Scientist: The binder covers a patch of loops and helices on a DUF4326 domain-containing protein from Bacteroides sp.

The target is MVVNLRKSNYNIYIGRGSKWGNPFIIGRDGNREEVIRKYREYIMQSDLLNDLEELRGKVLGCFCKPKACHGDVLVELLKRK

The starting antibody Fv is VH: QVQLQQSGAELMKPGASVKISCKSTGYTSTAGYIEWIKQRPGHGLEWIGEIIPVVNHANYNEKFKGKATFTADTSSNTAYMQLSSLTFEDSAVYYCARARRSSLPGGLDYWGQGTSVTVSS VL: DIVMTQSPSSLSASLGGRVTITCKASQDIQGFLGWYQHRPGKGPRLLIHYASKLQPGIPSRFSGGGSGRDYSFNISNLEPEDIATYYCLQQSGDYTFGGGTKLEIK

The predicted pose of the binder on its target:
Amino acid sequence: MVVNLRKSNYNIYIGRGSKWGNPFIIGRDGNREEVIRKYREYIMQSDLLNDLEELRGKVLGCFCKPKACHGDVLVELLKRK
Amino acid sequence: QVQLQQSGAELMKPGASVKISCKSTGYTSTAGYIEWIKQRPGHGLEWIGEIIPVVNHANYNEKFKGKATFTADTSSNTAYMQLSSLTFEDSAVYYCARARRSSLPGGLDYWGQGTSVTVSS
Amino acid sequence: DIVMTQSPSSLSASLGGRVTITCKASQDIQGFLGWYQHRPGKGPRLLIHYASKLQPGIPSRFSGGGSGRDYSFNISNLEPEDIATYYCLQQSGDYTFGGGTKLEIK
Repeated sequence: MVVNLRKSNYNIYIGRGSKWGNPFIIGRDGNREEVIRKYREYIMQSDLLNDLEELRGKVLGCFCKPKACHGDVLVELLKRK
Repeated sequence: QVQLQQSGAELMKPGASVKISCKSTGYTSTAGYIEWIKQRPGHGLEWIGEIIPVVNHANYNEKFKGKATFTADTSSNTAYMQLSSLTFEDSAVYYCARARRSSLPGGLDYWGQGTSVTVSS
Repeated sequence: DIVMTQSPSSLSASLGGRVTITCKASQDIQGFLGWYQHRPGKGPRLLIHYASKLQPGIPSRFSGGGSGRDYSFNISNLEPEDIATYYCLQQSGDYTFGGGTKLEIK
């Protein structure tokens, strides 16, 4: 579902600069786990939830993988009804 | 129809504080950012930082920490920047800007008209 | 901070002519660069995003390209309304603008 866009083809860019990007910065806003948790809170409060179906069945590209990232939150939310 | 409307020009004394507003109207995402940009006369554009209004979270350019403070009121779709301890170097036009809602890497699609701050004794 | 070195700082060209402006980043910015037009008395306007993607409604005589650290911007068939200062902006890290290029039409 989420791939490193330098290594794999992808359908949708989810990195910084896109509407799906994580606004929280590792180091500045916490460690990797903390910024992912902050992203979850952010996405849950936003109207981006209404757009989640755009991502269903798509390969999501960012620079983050294989490390954990905000893309994992999007995949998790898509798995829920 | 997305518009960013900024508050009017300010004439200020050294040492004072000023608060500039930026109101979003039209087709605006609740998940977006408001960017703040400075331009001194005879100089280029300089990024001050950004605020994410829905979580009231700000990221500052290190150069402007202690100078600028961002806040937002989501009920009125208005972001604010306060500049403290004004000096002549704070005399500039200040812009707010934001990206359109897009799944592509984008730029700053929407800009306010600018707010002129003049600091003089 | 990522330093953006924009060249030239000013230039003068004839109507109908062509100009090239460059920006060089102090590190790889992966194409996260936009080009902006700033006319006197108006707010900046985004022309090009993601190094080469033309914004809707912007004439095709504007173009951009490059990758890594090296980026270019071109205006062909210059018109009087192109009198402005042009800036690149990198958005890979904390945002930084190039120093700007003031364009005059002679």

What does that surface offer?

Colleague: Greasy side chains at Pro23, Phe24 and Tyr42, with charged ones such as Arg16, Lys19, Arg28 and Asp47 around them. Target residues go unprefixed, while H: and L: mark the binder's heavy and light chains, each numbered sequentially. All structures and mutation effects here are computed, not measured.

Scientist: Take H:Asn59Met + H:Leu104Thr. The asparagine hydrogen-bonds to Pro23's backbone, and the leucine grazes Gly17 and Ser18. Where is the variant predicted to land relative to the start?

Colleague: Below it, with no reliable pose. Methionine cannot replace the amide's hydrogen bond, which may contribute.

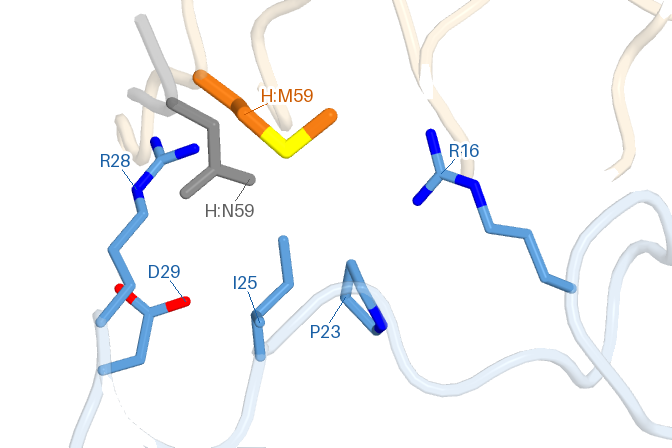
H:Asn59Met near Pro23 and Arg28, with old side chains gray, new ones orange and target residues blue. These views use one predicted model apiece and draw its polar contacts as dashes; the discussion ignores those that don't recur across predictions.

Scientist: In H:Val54Lys + H:Asn59Ser + L:Tyr95Phe, the valine rests against Tyr42 and Gln45, the asparagine bonds to Pro23, and the tyrosine skims Arg16. Is predicted binding tightened or loosened?

Colleague: Greatly loosened, and the pose is uncertain. Lysine may be a poor substitute for compact, greasy valine.

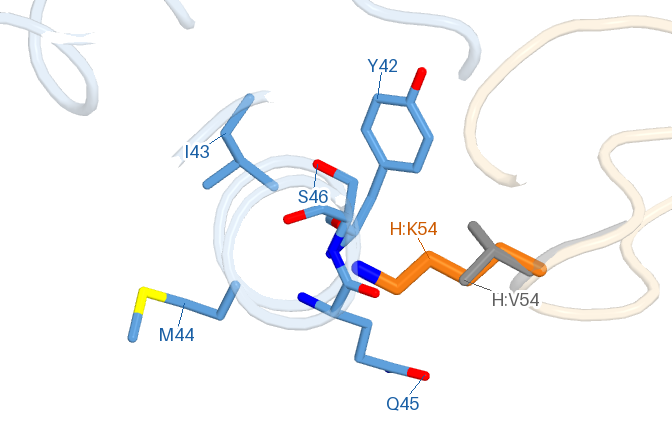
H:Val54Lys near Tyr42 and Gln45, overlaid on the earlier pose.

Scientist: Consider H:Arg101Leu + H:Ser102Arg + H:Leu104Ser. H:Arg101 forms salt bridges with Asp47 and Asp51 but crowds positively charged Lys19. H:Ser102 bonds to Lys19 backbone to backbone, and H:Leu104 brushes Gly17 and Ser18. Up, down or flat?

Colleague: Up, in the prediction, making this the incumbent. Leucine lies against Lys19, the backbone bond survives, and H:Ser104 makes only light contact. Relieving charge repulsion may outweigh the lost salt bridges. Elsewhere, H:Asn59 trades Pro23 for Arg28, and H:Glu50 lets go of Arg16.

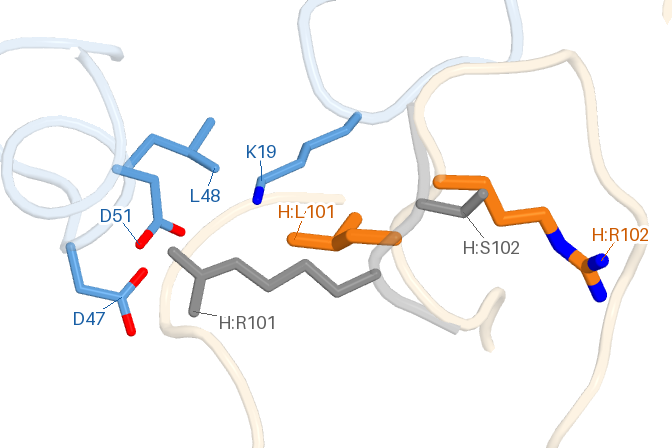
H:Arg101Leu + H:Ser102Arg near Lys19, Asp47 and Asp51.

Scientist: H:Asn59Gln + L:Asp94Trp alters two partners of Arg28, one packing against it and one forming a salt bridge. Where does it land?

Colleague: Far below the incumbent, as modelled. Glutamine hydrogen-bonds to Asp29 and tryptophan leans on Arg28. Perhaps Arg28 misses its polar partner.

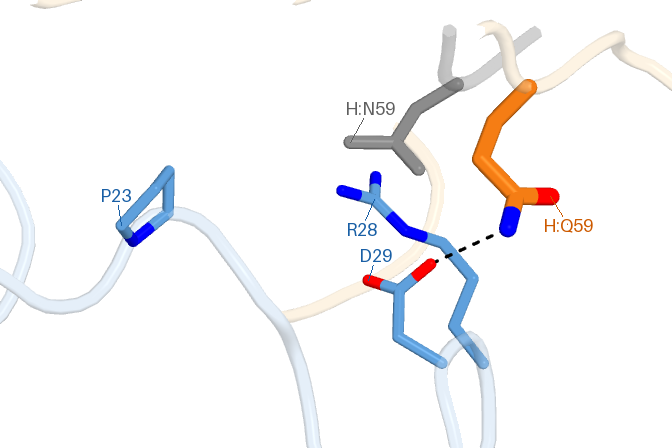
H:Asn59Gln near Arg28 and Asp29.

Scientist: What about H:Gly32Asp + H:Tyr33His + L:Asp94Lys? The glycine's backbone bonds to Tyr42, the tyrosine covers Pro23 and bonds to its backbone, and the aspartate pairs with Arg28. Tighter or looser?

Colleague: Predicted to be much looser, without a dependable pose. Lysine could repel Arg28, and aspartate may not fit where glycine sits.

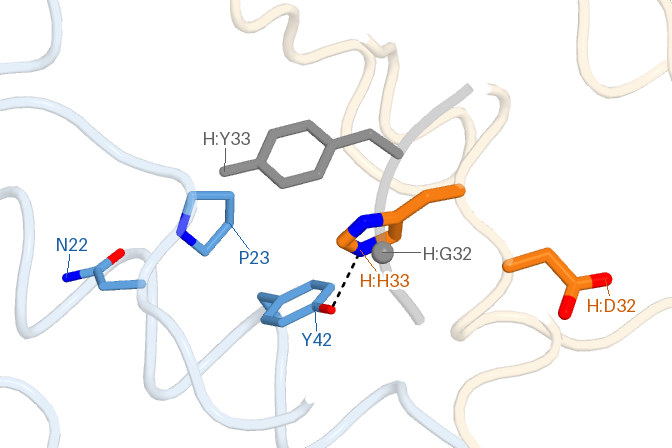
H:Gly32Asp + H:Tyr33His near Pro23 and Tyr42.

Scientist: H:Tyr27Asp + H:Ser104Thr replaces residues that only brush the target, at Asp47 and at Tyr13, Gly17 and Ser18 respectively. Which way does predicted binding move?

Colleague: Sharply down, with the pose unresolved. Such faint contacts explain little, though the new aspartate might repel Asp47.

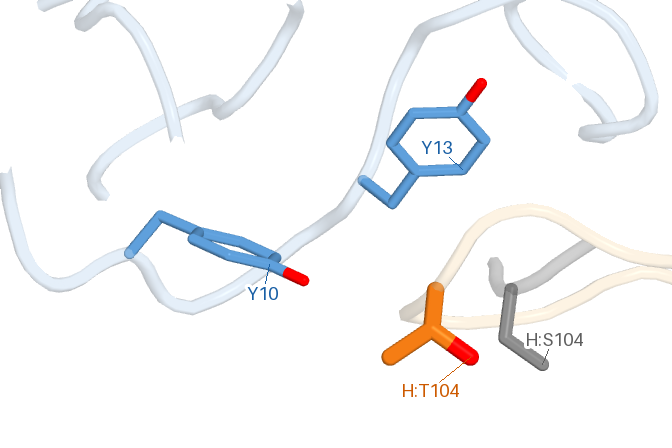
H:Ser104Thr near Tyr10 and Tyr13.

Scientist: With H:Pro105Ala + L:Asp94Ile, the proline packs against Tyr13 and the aspartate pairs with Arg28. Above or below the incumbent?

Colleague: Far below in the prediction, with no trustworthy pose. Alanine may relax the loop, and isoleucine offers Arg28 nothing polar.

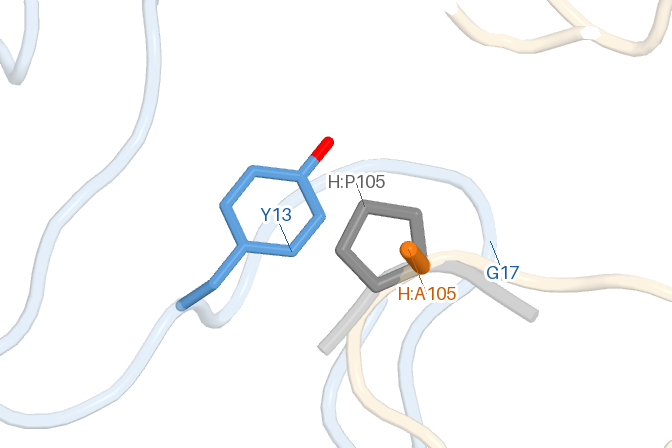
H:Pro105Ala near Tyr13 and Gly17, overlaid on the earlier pose.

Scientist: In H:Ala31Pro + H:Tyr33Asn, the alanine nestles against Tyr42 and Leu48, and the tyrosine holds Pro23. Does the modelled grip tighten?

Colleague: It loosens greatly, leaving the pose in doubt. Proline could distort this closely fitted loop, but its effect isn't isolated.

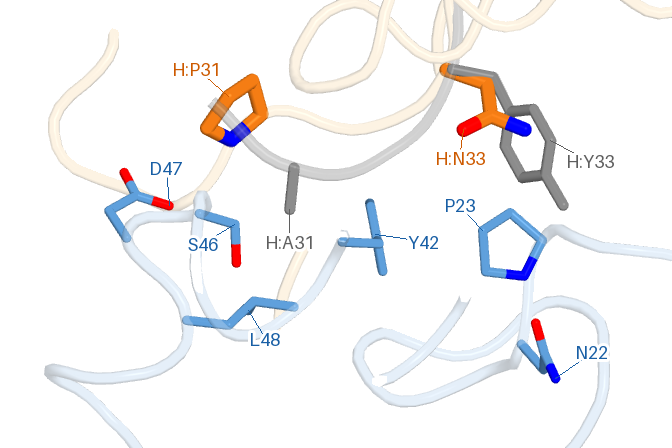
H:Ala31Pro + H:Tyr33Asn near Pro23, Tyr42 and Leu48, overlaid on the earlier pose.

Scientist: Take H:Ser103His + L:Asp94Asn. The serine skims Tyr13 and Ser18, and the aspartate has its salt bridge with Arg28. Up, down or flat?

Colleague: Predicted strongly up, so both carry forward. Histidine packs against Ile12 and Lys19 and hydrogen-bonds to Glu54, while asparagine hydrogen-bonds to Arg28. The ring plausibly fills unused space, and Arg28 appears content with a neutral partner.

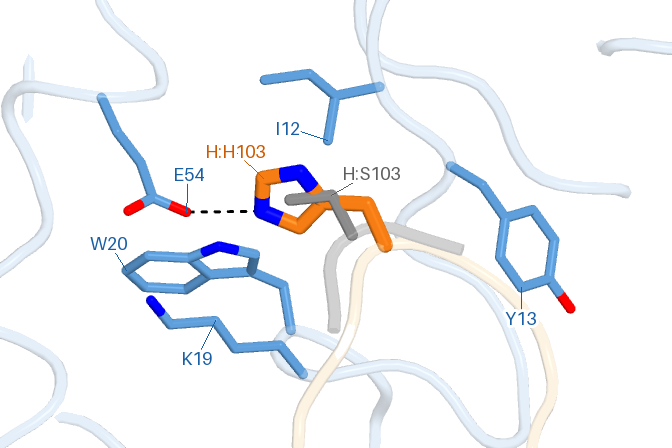
H:Ser103His near Ile12, Lys19 and Glu54.

Scientist: H:Gly106Tyr + L:Gln91Thr + L:Gly93Tyr changes residues grazing Gly17, Arg16 and Ile25, respectively. Where does it land?

Colleague: Far below the incumbent, by prediction, with no settled pose. Either glycine site may lack room for a ring.

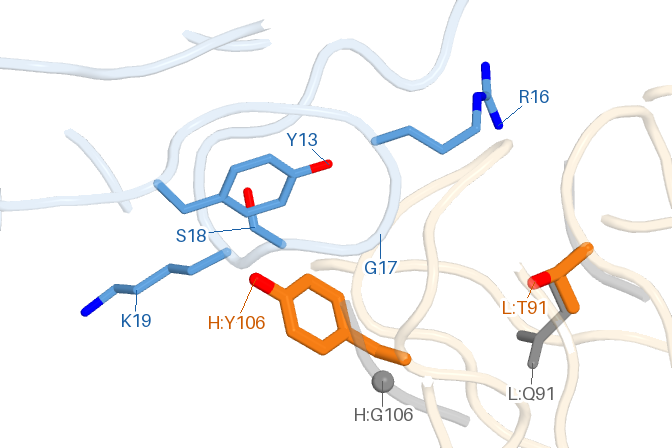
H:Gly106Tyr + L:Gln91Thr near Arg16 and Gly17, overlaid on the earlier pose.

Scientist: And H:Gly106Tyr + L:Gln91Thr alone, at those same light contacts with Gly17 and Arg16? Tightened or loosened?

Colleague: Greatly loosened in the model, again without a credible pose. This pair suffices without L:Gly93Tyr, possibly because tyrosine crowds the backbone at Gly17.

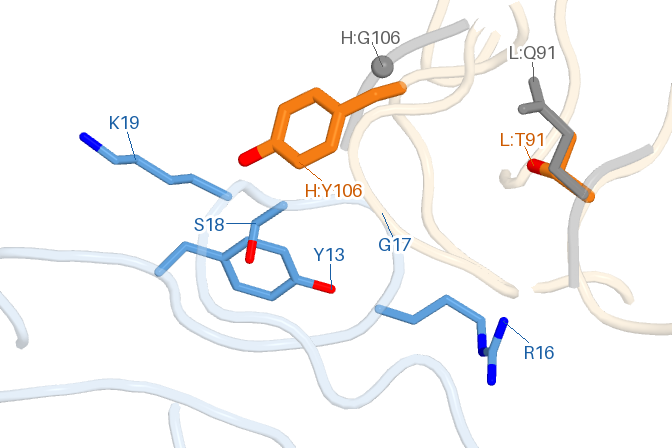
The H:Gly106Tyr + L:Gln91Thr pair near Gly17 and Ser18, overlaid on the earlier pose.

Scientist: H:Tyr33Gly + H:Asn59Gly removes side chains lying against Pro23 and Arg28. What happens to predicted binding?

Colleague: It falls steeply. H:Gly33 has no lasting contact and H:Gly59 hardly reaches Arg28. The binder shifts, and H:Arg102 and H:His103 lose Lys19. Two glycines may leave too little support.

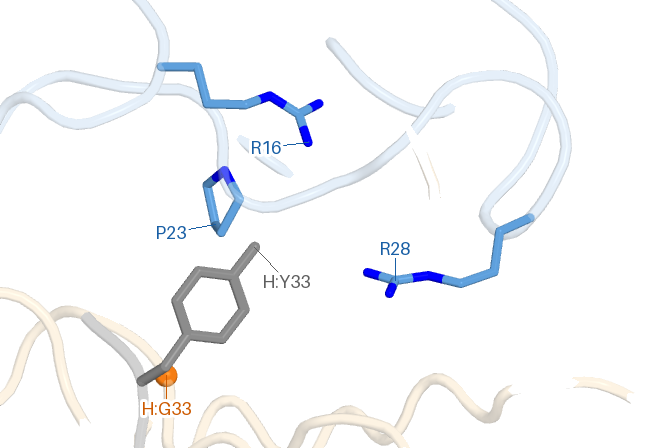
H:Tyr33Gly near Pro23 and Arg28.

Scientist: Consider H:Tyr33Trp + H:Ile52Met + L:Phe32Tyr. The tyrosine holds Pro23, the isoleucine touches Pro23, Phe24 and Tyr42, and the phenylalanine lies against Arg16. Where does it stand?

Colleague: Far below the incumbent, as computed. Tryptophan keeps the bond to Pro23 but packs against Phe24, and the others keep their partners. The pose moves and H:Thr30 loses its hydrogen bonds to Asp47, suggesting that added bulk displaces the binder.

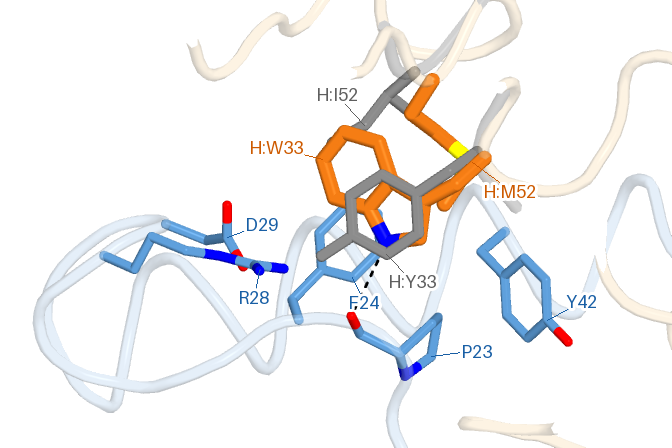
H:Tyr33Trp + H:Ile52Met near Pro23, Phe24 and Tyr42, with the old binder overlaid on the new pose.

Scientist: In H:Tyr33Thr + H:Ile34Val, the tyrosine again starts against Pro23, and the isoleucine has no regular target contact. Tighter or looser?

Colleague: Predicted tighter, giving a new incumbent. Threonine just brushes Pro23 and valine stays clear of the target. The contacts don't explain the gain, but the tyrosine evidently isn't essential.

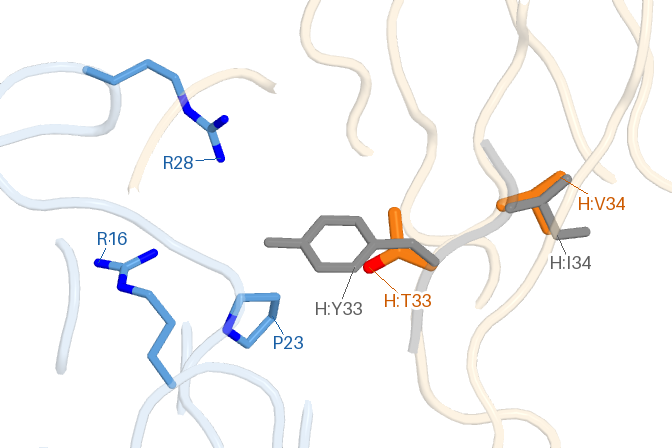
H:Tyr33Thr + H:Ile34Val with Arg16, Pro23 and Arg28.

Scientist: L:Phe32Gly + L:Ser92Ala changes a ring lying against Arg16 and a serine whose backbone bonds to it. Up, down or flat?

Colleague: Far down, in the model. Glycine loses contact and alanine only grazes Arg16. L:Tyr50 gains Tyr13 and Phe63, but H:Thr30 loses bonds to Asp47. The hold on Arg16 may steady the wider interface.

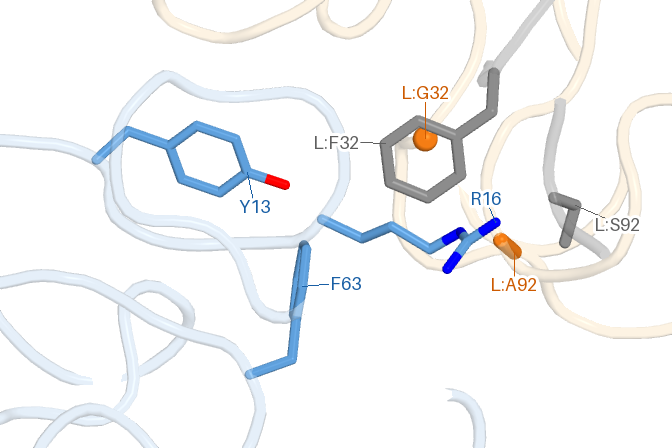
L:Phe32Gly + L:Ser92Ala near Tyr13, Arg16 and Phe63.

Scientist: Take H:Glu50Asp + L:Phe32Leu + L:Asn94Gln. The glutamate now forms a salt bridge with Arg28, the phenylalanine covers Arg16, and the asparagine bonds to Arg28. Where does it land?

Colleague: Below the incumbent, by prediction. Glutamine keeps the bond, but aspartate loses contact and leucine merely skims Arg16. Lost reach and a lost flat ring seem to outweigh gains elsewhere, including a salt bridge between L:Asp28 and Arg6.

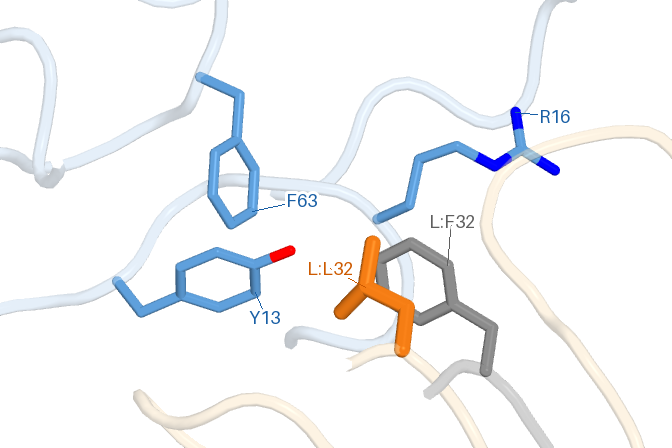
L:Phe32Leu near Tyr13, Arg16 and Phe63.

Scientist: With H:Ala31Pro + H:Gly32Ser + H:Ser104Gly, the alanine touches Tyr42 and Leu48, the glycine bonds to Tyr42, and the serine brushes Tyr13, Gly17 and Ser18. Is binding tightened or loosened?

Colleague: Expected to loosen greatly, with no convincing pose. As before, altering H:Ala31 or H:Gly32 may upset a snug fit at Tyr42.

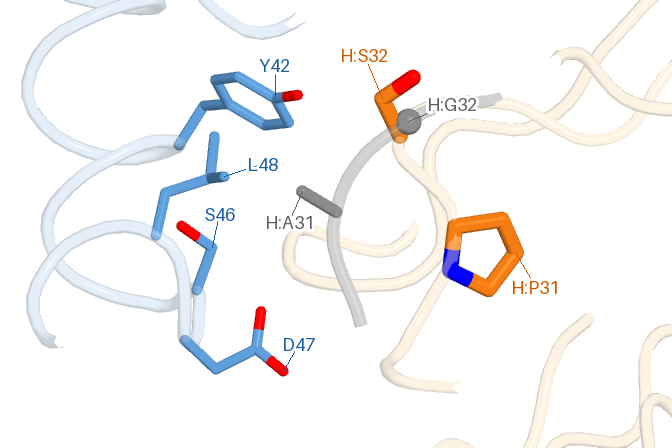
H:Ala31Pro + H:Gly32Ser near Tyr42 and Leu48, overlaid on the earlier pose.

Scientist: In H:Leu101Tyr + L:Gly93Val, the leucine rests on Lys19 and the glycine skims Ile25. Which way does the prediction go?

Colleague: Steeply down. Both replacements keep those contacts, but H:His103 loses Lys19 and H:Thr30 loses part of its hold on Asp47. Larger side chains may push their neighbors away.

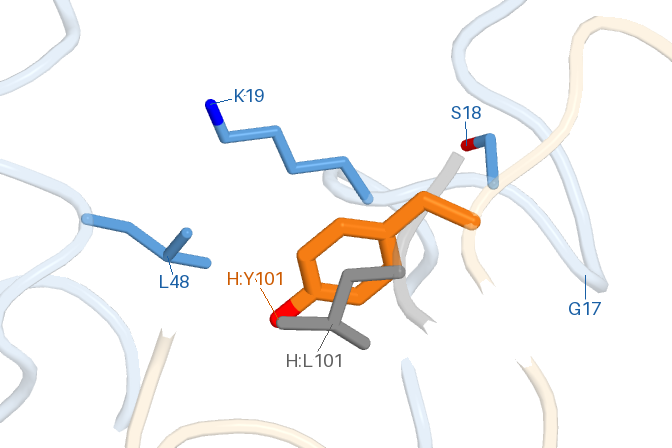
H:Leu101Tyr near Lys19 and Leu48.

Scientist: Which design is best overall?

Colleague: The one combining H:Arg101Leu + H:Ser102Arg + H:Leu104Ser, H:Ser103His + L:Asp94Asn, and H:Tyr33Thr + H:Ile34Val. It is predicted to bind far better than the start, with a confidently modelled interface.

Its sequence is VH: QVQLQQSGAELMKPGASVKISCKSTGYTSTAGTVEWIKQRPGHGLEWIGEIIPVVNHANYNEKFKGKATFTADTSSNTAYMQLSSLTFEDSAVYYCARARLRHSPGGLDYWGQGTSVTVSS VL: DIVMTQSPSSLSASLGGRVTITCKASQDIQGFLGWYQHRPGKGPRLLIHYASKLQPGIPSRFSGGGSGRDYSFNISNLEPEDIATYYCLQQSGNYTFGGGTKLEIK

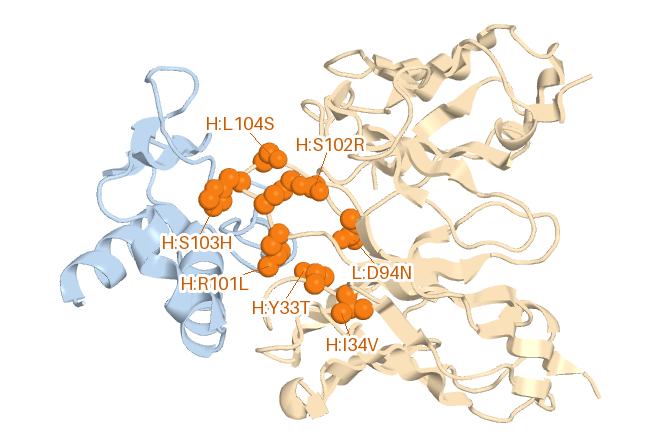
The final complex, with the target pale blue, the binder pale orange and mutated side chains as orange spheres.

Scientist: So what does this target want?

Colleague: Mutations came in groups, so individual roles are inferred. The predictions favor compact hydrophobic residues at H:Ile52, H:Val54 and H:Val55 over the Pro23, Phe24 and Tyr42 patch, with H:His57 bonding to Asp29. They favor hydroxyls at H:Ser29 and H:Thr30 for Asp47, and small H:Ala31 and H:Gly32 against Tyr42.

Around Lys19, they favor uncharged H:Leu101, a backbone bond from H:Arg102, and a polar ring at H:His103 that reaches Glu54. H:Pro105 suits Tyr13, and H:Gly106 allows a backbone bond to Gly17. Arg16 prefers the flat ring of L:Phe32, while Arg28 suits the long acid H:Glu50 and the amides H:Asn59 and L:Asn94.

They argue against positive side chains facing Lys19 or Arg28, bulk at the interface glycines, proline in place of H:Ala31, and stripping away the contacts with Arg16.